Mutating a nanobody against a SUI1 domain-containing protein

The target was a SUI1 domain-containing protein from Spirochaetota, possibly a single domain of it: MKKNNNDEIVFSYTMGEPLKKFNENSNKNPKYLSPDDFVRIRLEKNNRGGKLVTTIFGFKEGVDIETLCSDLKKRCGSGGTVKEDHIEIQGDKKDIIEKYLIEKGFKVKKI

The starting nanobody, numbered sequentially rather than by an antibody scheme, was: QVQLVESGGGLVQPGRSLRLSCAASGYNLVYNSVAWYRQAPGKQRELVASIGSSGSTKYADSVKGRFTISRDNGKNTVYLQMNSLKPEDTAVYYCNVVANNYWGQGTQVTVSS

Co-folded model of the target and the binder:
């Protein structure tokens, strides 16, 4: 594709569903944006209590993070949850998650 | 290295069937939506069918009831069963992994008497 002539990104291109015509009405949290093709892994503390959570984010549209989260919980032997655009796995599981994601073909950065 | 290899295309008479396969290597399809597109000469590439990792499917109106998309995660492969083929189905068919915008090289389907 040599030229792009539309300033609305990817117009009904993904998954065959028509996109609704809402401009930049996105619920994206800037904390969980990725500026490139890499999925990012970050260790965070939750609010009160300070328990460690490994957060995985930067997934492209079309990745089934629900199924991925289920598989990661099994691999890590840990609890976890899916948020709107990222996965949280309890504990410091950065290395095991990185290895798993690379094995499955994701580009990954730990930060 | 990621590769998507389409196969199963060919020349067939109207009313016949073909089954296309899209086999992935270097990338696990299990977490991704996969789509089939087609492009006829002189036309824009169009979505034919898509399948999510949960098995949910969508189809273009022109192929509903005739084409069936499916996946076999154990073989890391997505299929397009094309029944009751018509001359207007003639196109190069491409497999696409939506999230990463990976494309195969395509397989030719020609429906002609």
């Amino acid at each position: 594709m040599k030229k792009n002539n539309n300033d609305e990104i990817v117009f009904s291109y993904t998954m065959g569903e028509p996109l609704k015509k809402f401009n930049e009405n996105s619920n994206k949290n800037p904390k969980y944006l990725s500026p490139d093709d890499f999925v990012r892994i970050r260790l965070e503390k939750n609010n009160r209590g300070g328990k460690l959570v490994t957060t995985i984010f930067g997934f492209k549209e079309g990745v089934d993070i629900e199924t991925l989260c289920s598989d990661l919980k099994k691999r890590c032997g840990s609890g976890g949850t899916v948020k709107e655009d990222h996965i949280e796995i309890q504990g410091d599981k950065k290395d095991i998650i990185e290895k798993y994601l690379i094995e499955k073909g994701f580009k990954v950065k730990k930060i | 290295q990621v590769q998507l290899v389409e196969s199963g295309g060919g020349l067939v008479q109207p009313g016949r069937s073909l089954r296309l396969s899209c086999a992935a290597s270097g990338y696990n399809l299990v977490y991704n939506s996969v789509a089939w597109y087609r492009q006829a000469p002189g036309k824009q590439r169009e979505l034919v069918a898509s399948i999510g990792s949960s098995g949910s499917t969508k189809y273009a109106d022109s192929v509903k009831g005739r084409f069936t998309i499916s996946r076999d995660n154990g073989k890391n492969t997505v299929y397009l069963q094309m029944n009751s083929l018509k001359p207007e189905d003639t196109a190069v068919y491409y497999c696409n992994v939506v999230a990463n915008n990976y494309w195969g090289q395509g397989t030719q389907v020609t429906v002609s008497s």

All structures and binding outcomes here were predicted, and none were measured.

Trial 1. As a result of S33D, much predicted affinity was lost. The binder's Ser33, in CDR1, had made a backbone-to-backbone hydrogen bond with the target's Gly62, but the variant could not be placed reliably on the target. A negative charge may have been unwelcome beside a target loop that already carried Glu61 and Asp64.

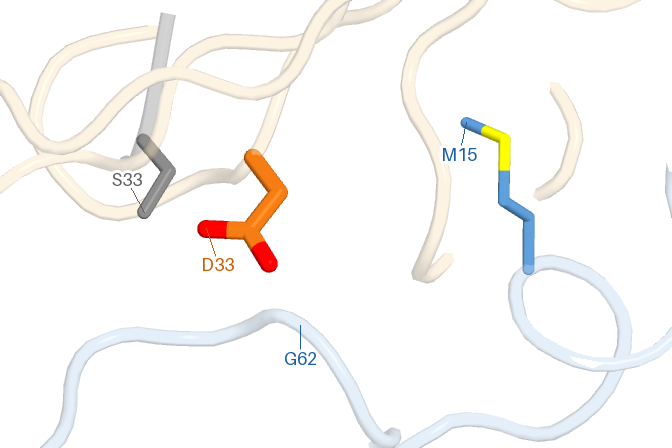
S33D with target Met15 and Gly62, showing the old side chain in gray, the new one in orange and target residues in blue. Each close-up shows one of several predicted models, with close polar atoms joined by dashes; some don't hold up in repeat predictions, and the text doesn't count them.

Trial 2. Where Y31K was made in the starting design, predicted affinity fell steeply. Tyr31 of CDR1 had lain against target Thr67, Leu68, Asp71, Lys104 and Phe106, hydrogen bonding to Asp71 and Tyr100 and, backbone to backbone, to Asp64. With lysine, no dependable binding arrangement emerged. A flexible, charged chain probably could not replace a ring in this partly hydrophobic site.

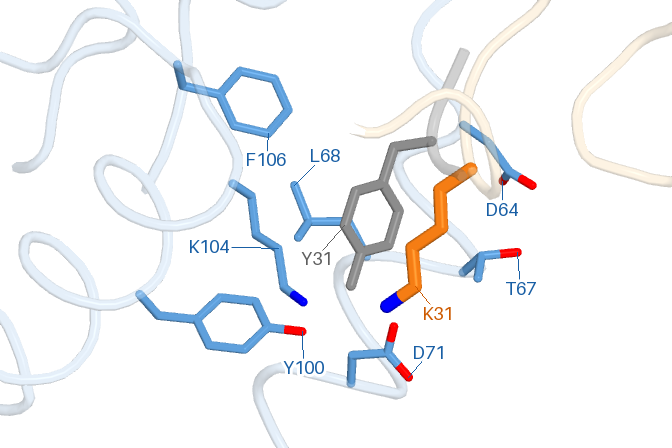
Y31K, laid onto the earlier design's pose, among target residues including Leu68, Asp71, Tyr100 and Phe106.

Trial 3. The S54K variant, modelled with the target, was seemingly a stronger binder than the starting design. Ser54 in CDR2 had only grazed the target's Asp64, whereas lysine formed a salt bridge with it as the binder shifted. The added reach and positive charge likely suited this acidic spot. S54K was carried forward.

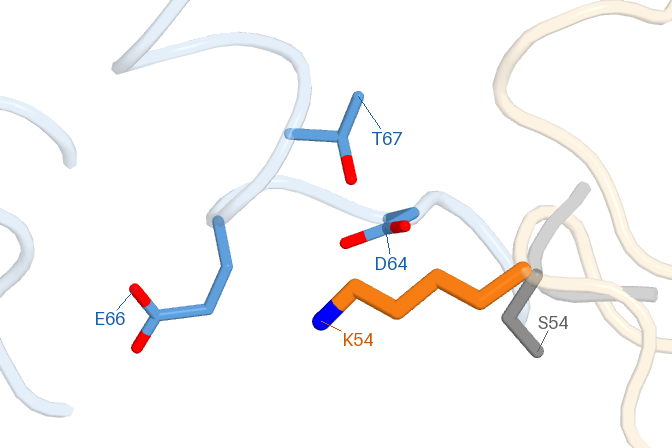
S54K beside target Asp64, Glu66 and Thr67.

Trial 4. In the modelled complex, the variant with V98I and A99I bound less favorably than the best design so far. In CDR3, position 98 had no lasting target contact before or after, while Ile99 added target Glu61 to the Gly62 contact that alanine had made. The binder moved, perhaps to accommodate the extra bulk, but neither mutation could be blamed alone. The pair was dropped.

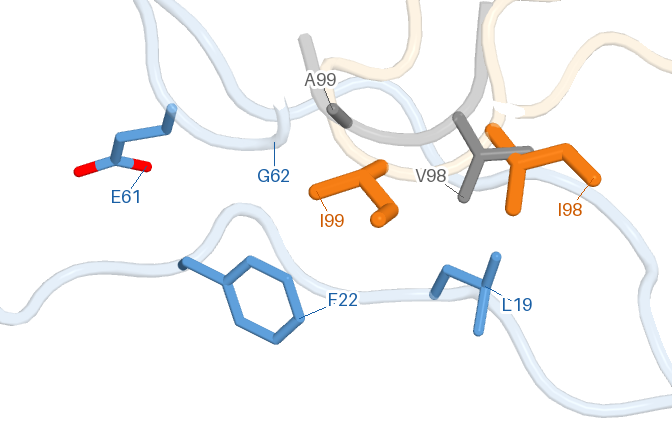
V98I and A99I, with the old binder laid onto the new pose, shown with target Leu19, Phe22, Glu61 and Gly62.

Trial 5. In a word, the prediction for Y31F was worse, and by a wide margin. Phenylalanine kept the ring but lacked the hydroxyl that had bonded to target Asp71 and Tyr100, and the binder's placement became uncertain. Those hydrogen bonds therefore appeared central to the interface, and Tyr31 stayed.

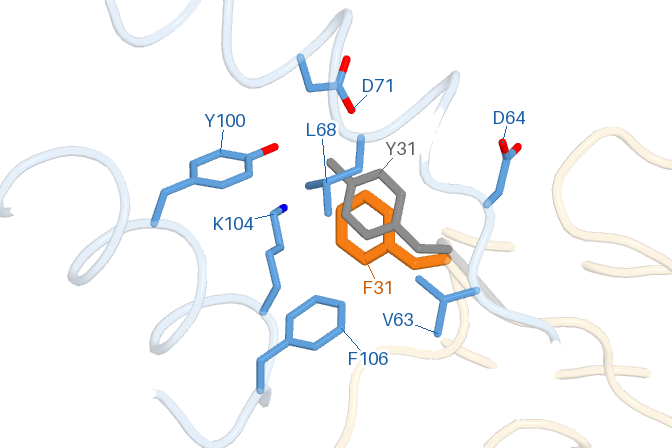
Y31F, laid onto the earlier design's pose, with target residues including Leu68, Asp71, Tyr100 and Phe106.

Trial 6. As a result of N28T and V98I together, a great deal of predicted affinity was gained. Thr28 in CDR1 kept asparagine's backbone hydrogen bond and packing with target Lys104, and Ile98 still made no consistent contact. The binder resettled, so that its Tyr27 reached target Phe106 and its Tyr31 left Lys104. The branched side chains may have shaped their loops, but the contacts did not reveal which mutation mattered. Both joined S54K in the best design so far.

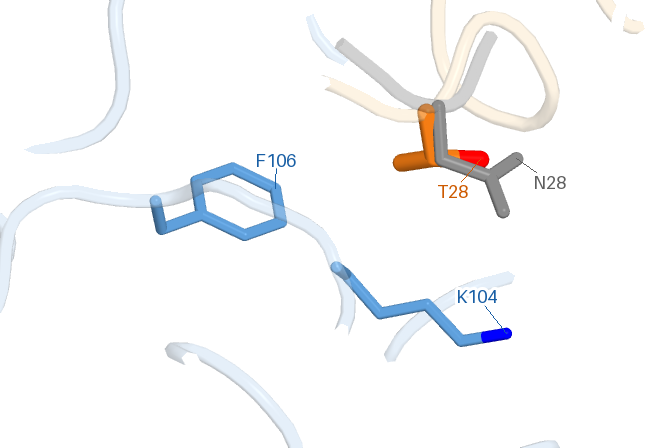
N28T with target Lys104 and Phe106.

Trial 7. Where V30K and N32F were made, predicted affinity dropped sharply. Both CDR1 positions had contributed little direct contact. Now Lys30 formed a salt bridge with target Asp71, and Phe32 rested on target Val63 and Phe106. However, the binder's Tyr27 lost Phe106, and its Ser53 lost a hydrogen bond to target Asp64. The new contacts apparently came at the expense of the overall fit.

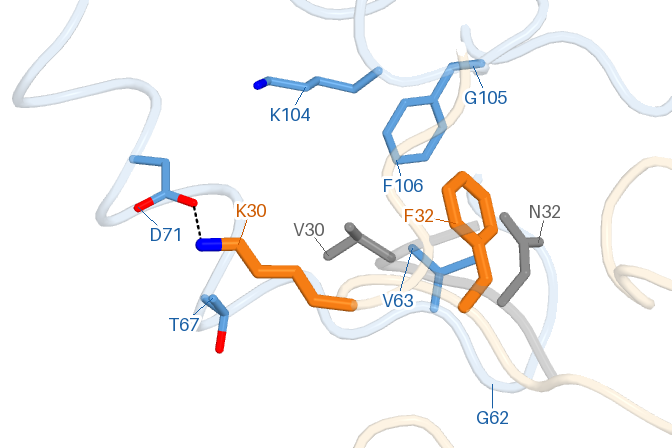
V30K and N32F with target residues including Val63, Thr67, Asp71 and Phe106.

Trial 8. In the computed complex, the Y31V variant bound far less favorably than the best design so far. Valine kept the backbone bond to target Asp64 and touched Val63, Thr67 and Leu68, but no longer reached Asp71, Tyr100 or Phe106. As with phenylalanine, hydrophobic character alone seemed insufficient here.

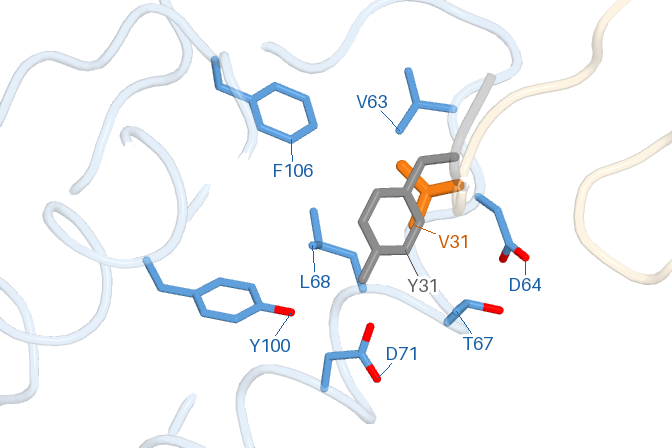
Y31V with target Val63, Asp64, Thr67, Leu68, Asp71, Tyr100 and Phe106.

Trial 9. The N101S variant, modelled with the target, was seemingly a much weaker binder. Asn101 in CDR3 had leaned on the target's Val10, while serine made no stable contact and the binder shifted. The shorter side chain may have removed a support lying outside the main CDR1 patch.

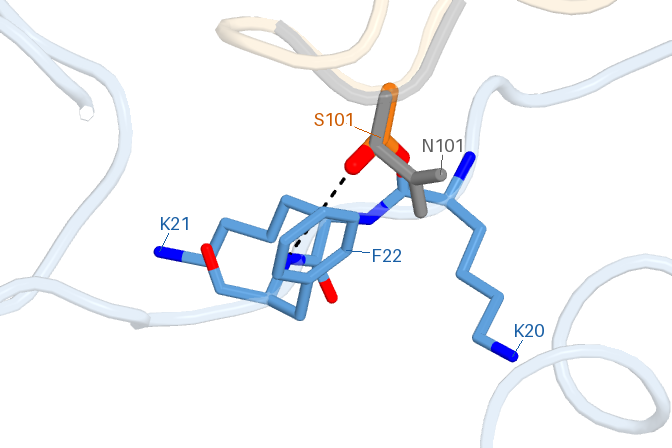
N101S, with the old binder laid onto the new pose, shown with target Lys20, Lys21 and Phe22.

Trial 10. Summed up briefly, N32F with S33D was predicted to be far worse. Phe32 again met target Val63 and Phe106. Asp33 packed against target Gly62 and made a backbone bond to it, one that Ser33 no longer held in the best design so far. Other contacts appeared, including a hydrogen bond from binder Asn100 to the backbone of target Gly105. Yet binder Thr28 lost its backbone bond to Lys104 and Tyr27 left Phe106, suggesting that CDR1 sat less well.

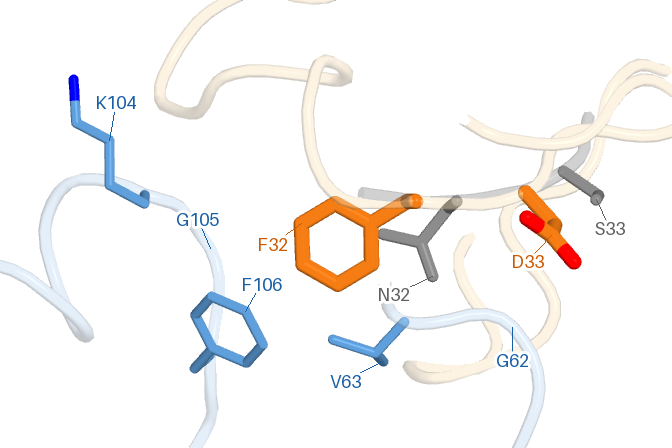
N32F and S33D with target Gly62, Val63, Lys104, Gly105 and Phe106.

Trial 11. As a result of N32F alone, predicted affinity was greatly reduced. Where Asn32 had just brushed target Val63, the ring pressed on both Val63 and Phe106. The binder's Ser33 regained its backbone bond to Gly62, but its Tyr27 again lost Phe106. This mutation was thus harmful without a partner, possibly because its bulk pushed the loop out of position.

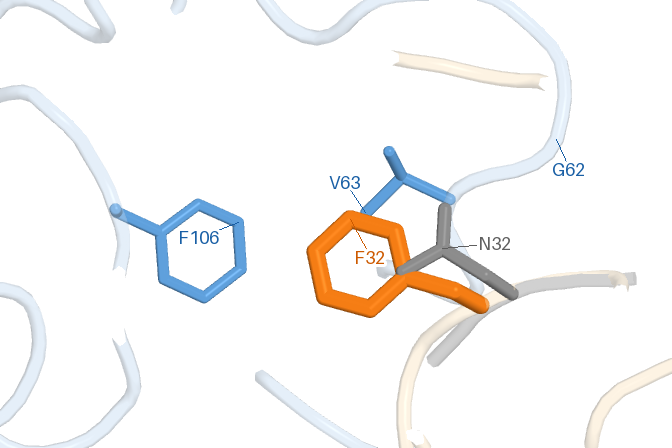
N32F with target Gly62, Val63 and Phe106.

Trial 12. Where T28Y was made, computed affinity slipped a long way. Tyrosine retained the backbone bond and packing with target Lys104, but the binder moved and its Tyr27 parted from target Phe106. A large ring may fit poorly at position 28, although its own contacts did not explain the loss.

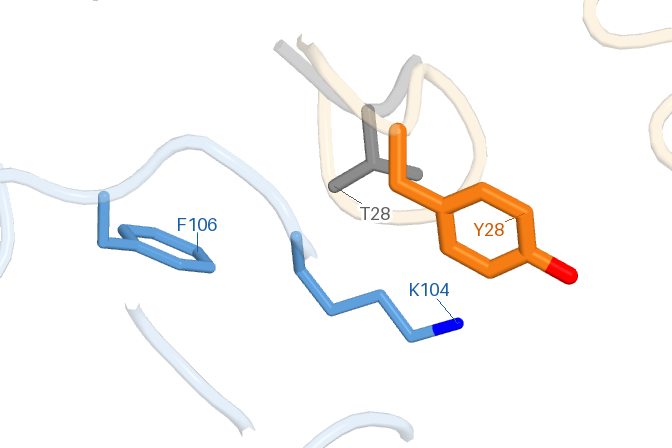
T28Y with target Lys104 and Phe106.

Trial 13. The variant carrying V30K and S33D was, as modelled, seemingly a far weaker binder. Neither Val30 nor Ser33 had been in steady contact with the target, and the variant gave no trustworthy complex to inspect. The result agreed with the earlier cost of Asp33, without separating the two mutations.

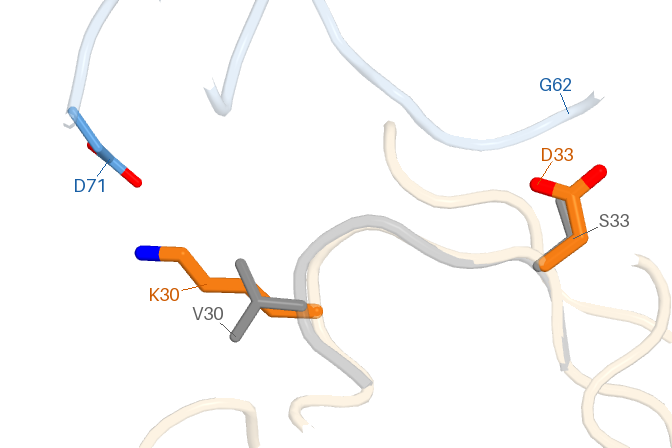
V30K and S33D, laid onto the earlier design's pose, with target Gly62 and Asp71.

Trial 14. In the predicted complex, the variant with V30K and S53A bound less favorably than the best design so far. Lys30 again paired with target Asp71. Ala53 in CDR2 still touched target Asp64 but had no hydroxyl to bond with it, and binder Tyr27 lost Phe106. The salt bridge apparently did not offset these changes, though each mutation's share remained unknown.

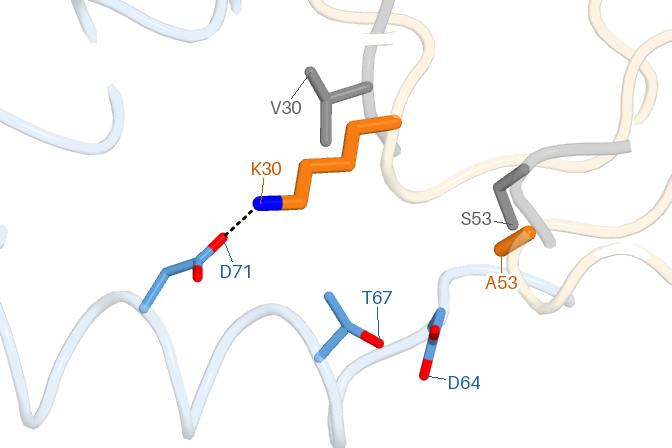
V30K and S53A with target Asp64, Thr67 and Asp71.

Trial 15. In a word, the prediction for T28S was neutral. Serine preserved the backbone bond and packing with target Lys104, suggesting that either small hydroxyl residue served. The binder's Tyr31 regained Lys104 while its Tyr27 lost Phe106, so losing that contact could not by itself account for the earlier declines. With no clear gain, Thr28 was kept.

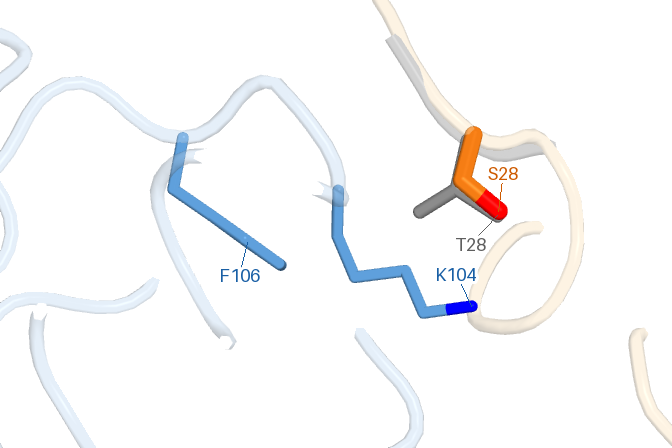
T28S with target Lys104 and Phe106.

Trial 16. As a result of Y27F, a large amount of predicted affinity was lost. Tyr27 in CDR1 had rested against target Gly105 and Phe106, whereas phenylalanine touched only Gly105 in a shifted complex. The hydroxyl may have helped position the ring, but it had shown no hydrogen bond to the target, so the size of the loss was unexplained.

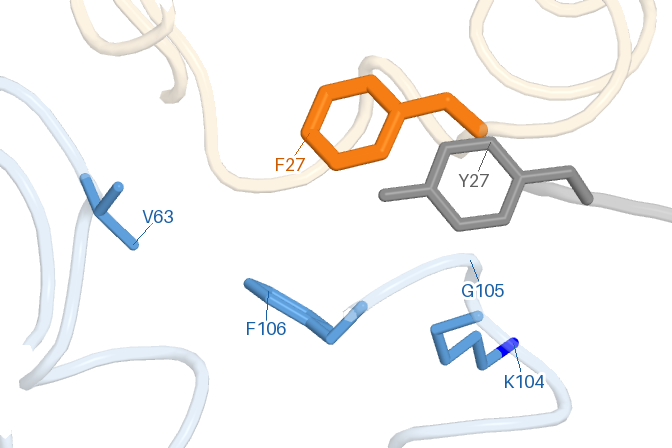
Y27F with target Val63, Lys104, Gly105 and Phe106.

The best design overall came from trial 6, carried N28T, S54K and V98I, and was predicted to bind far better than the start, with a confidently modelled interface: QVQLVESGGGLVQPGRSLRLSCAASGYTLVYNSVAWYRQAPGKQRELVASIGSKGSTKYADSVKGRFTISRDNGKNTVYLQMNSLKPEDTAVYYCNVIANNYWGQGTQVTVSS

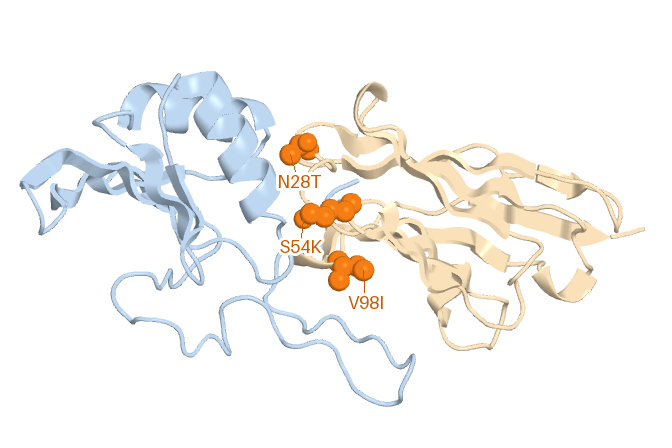
The final complex, with the target in pale blue, the binder in pale orange and the side chains that differ from the start as orange spheres.

The predictions favored a binder anchored by Tyr31, with its ring against the target's Thr67, Leu68 and Phe106, its hydroxyl bonded to target Asp71 and Tyr100, and its backbone paired with Asp64. Nearby in CDR1, they favored tyrosine at 27 against target Gly105 and Phe106, and a small threonine or serine at 28 beside target Lys104. The target's acidic Asp64 was best met by a hydrogen-bonding serine at 53 and a positive lysine at 54. In CDR3, Ala99 touched target Gly62 and Asn101 reached target Val10, while Ile98 was retained without a demonstrated role of its own.

The predictions disfavored replacing Tyr27 or Tyr31, even with phenylalanine, as well as aromatic bulk at binder positions 28 or 32, aspartate at 33 and shortening Asn101 to serine. Lys30, Ala53 and Ile99 appeared only in losing combinations. Extra contacts, even a salt bridge, often accompanied weaker predicted binding, so each needed to be weighed against its effect on the rest of the interface.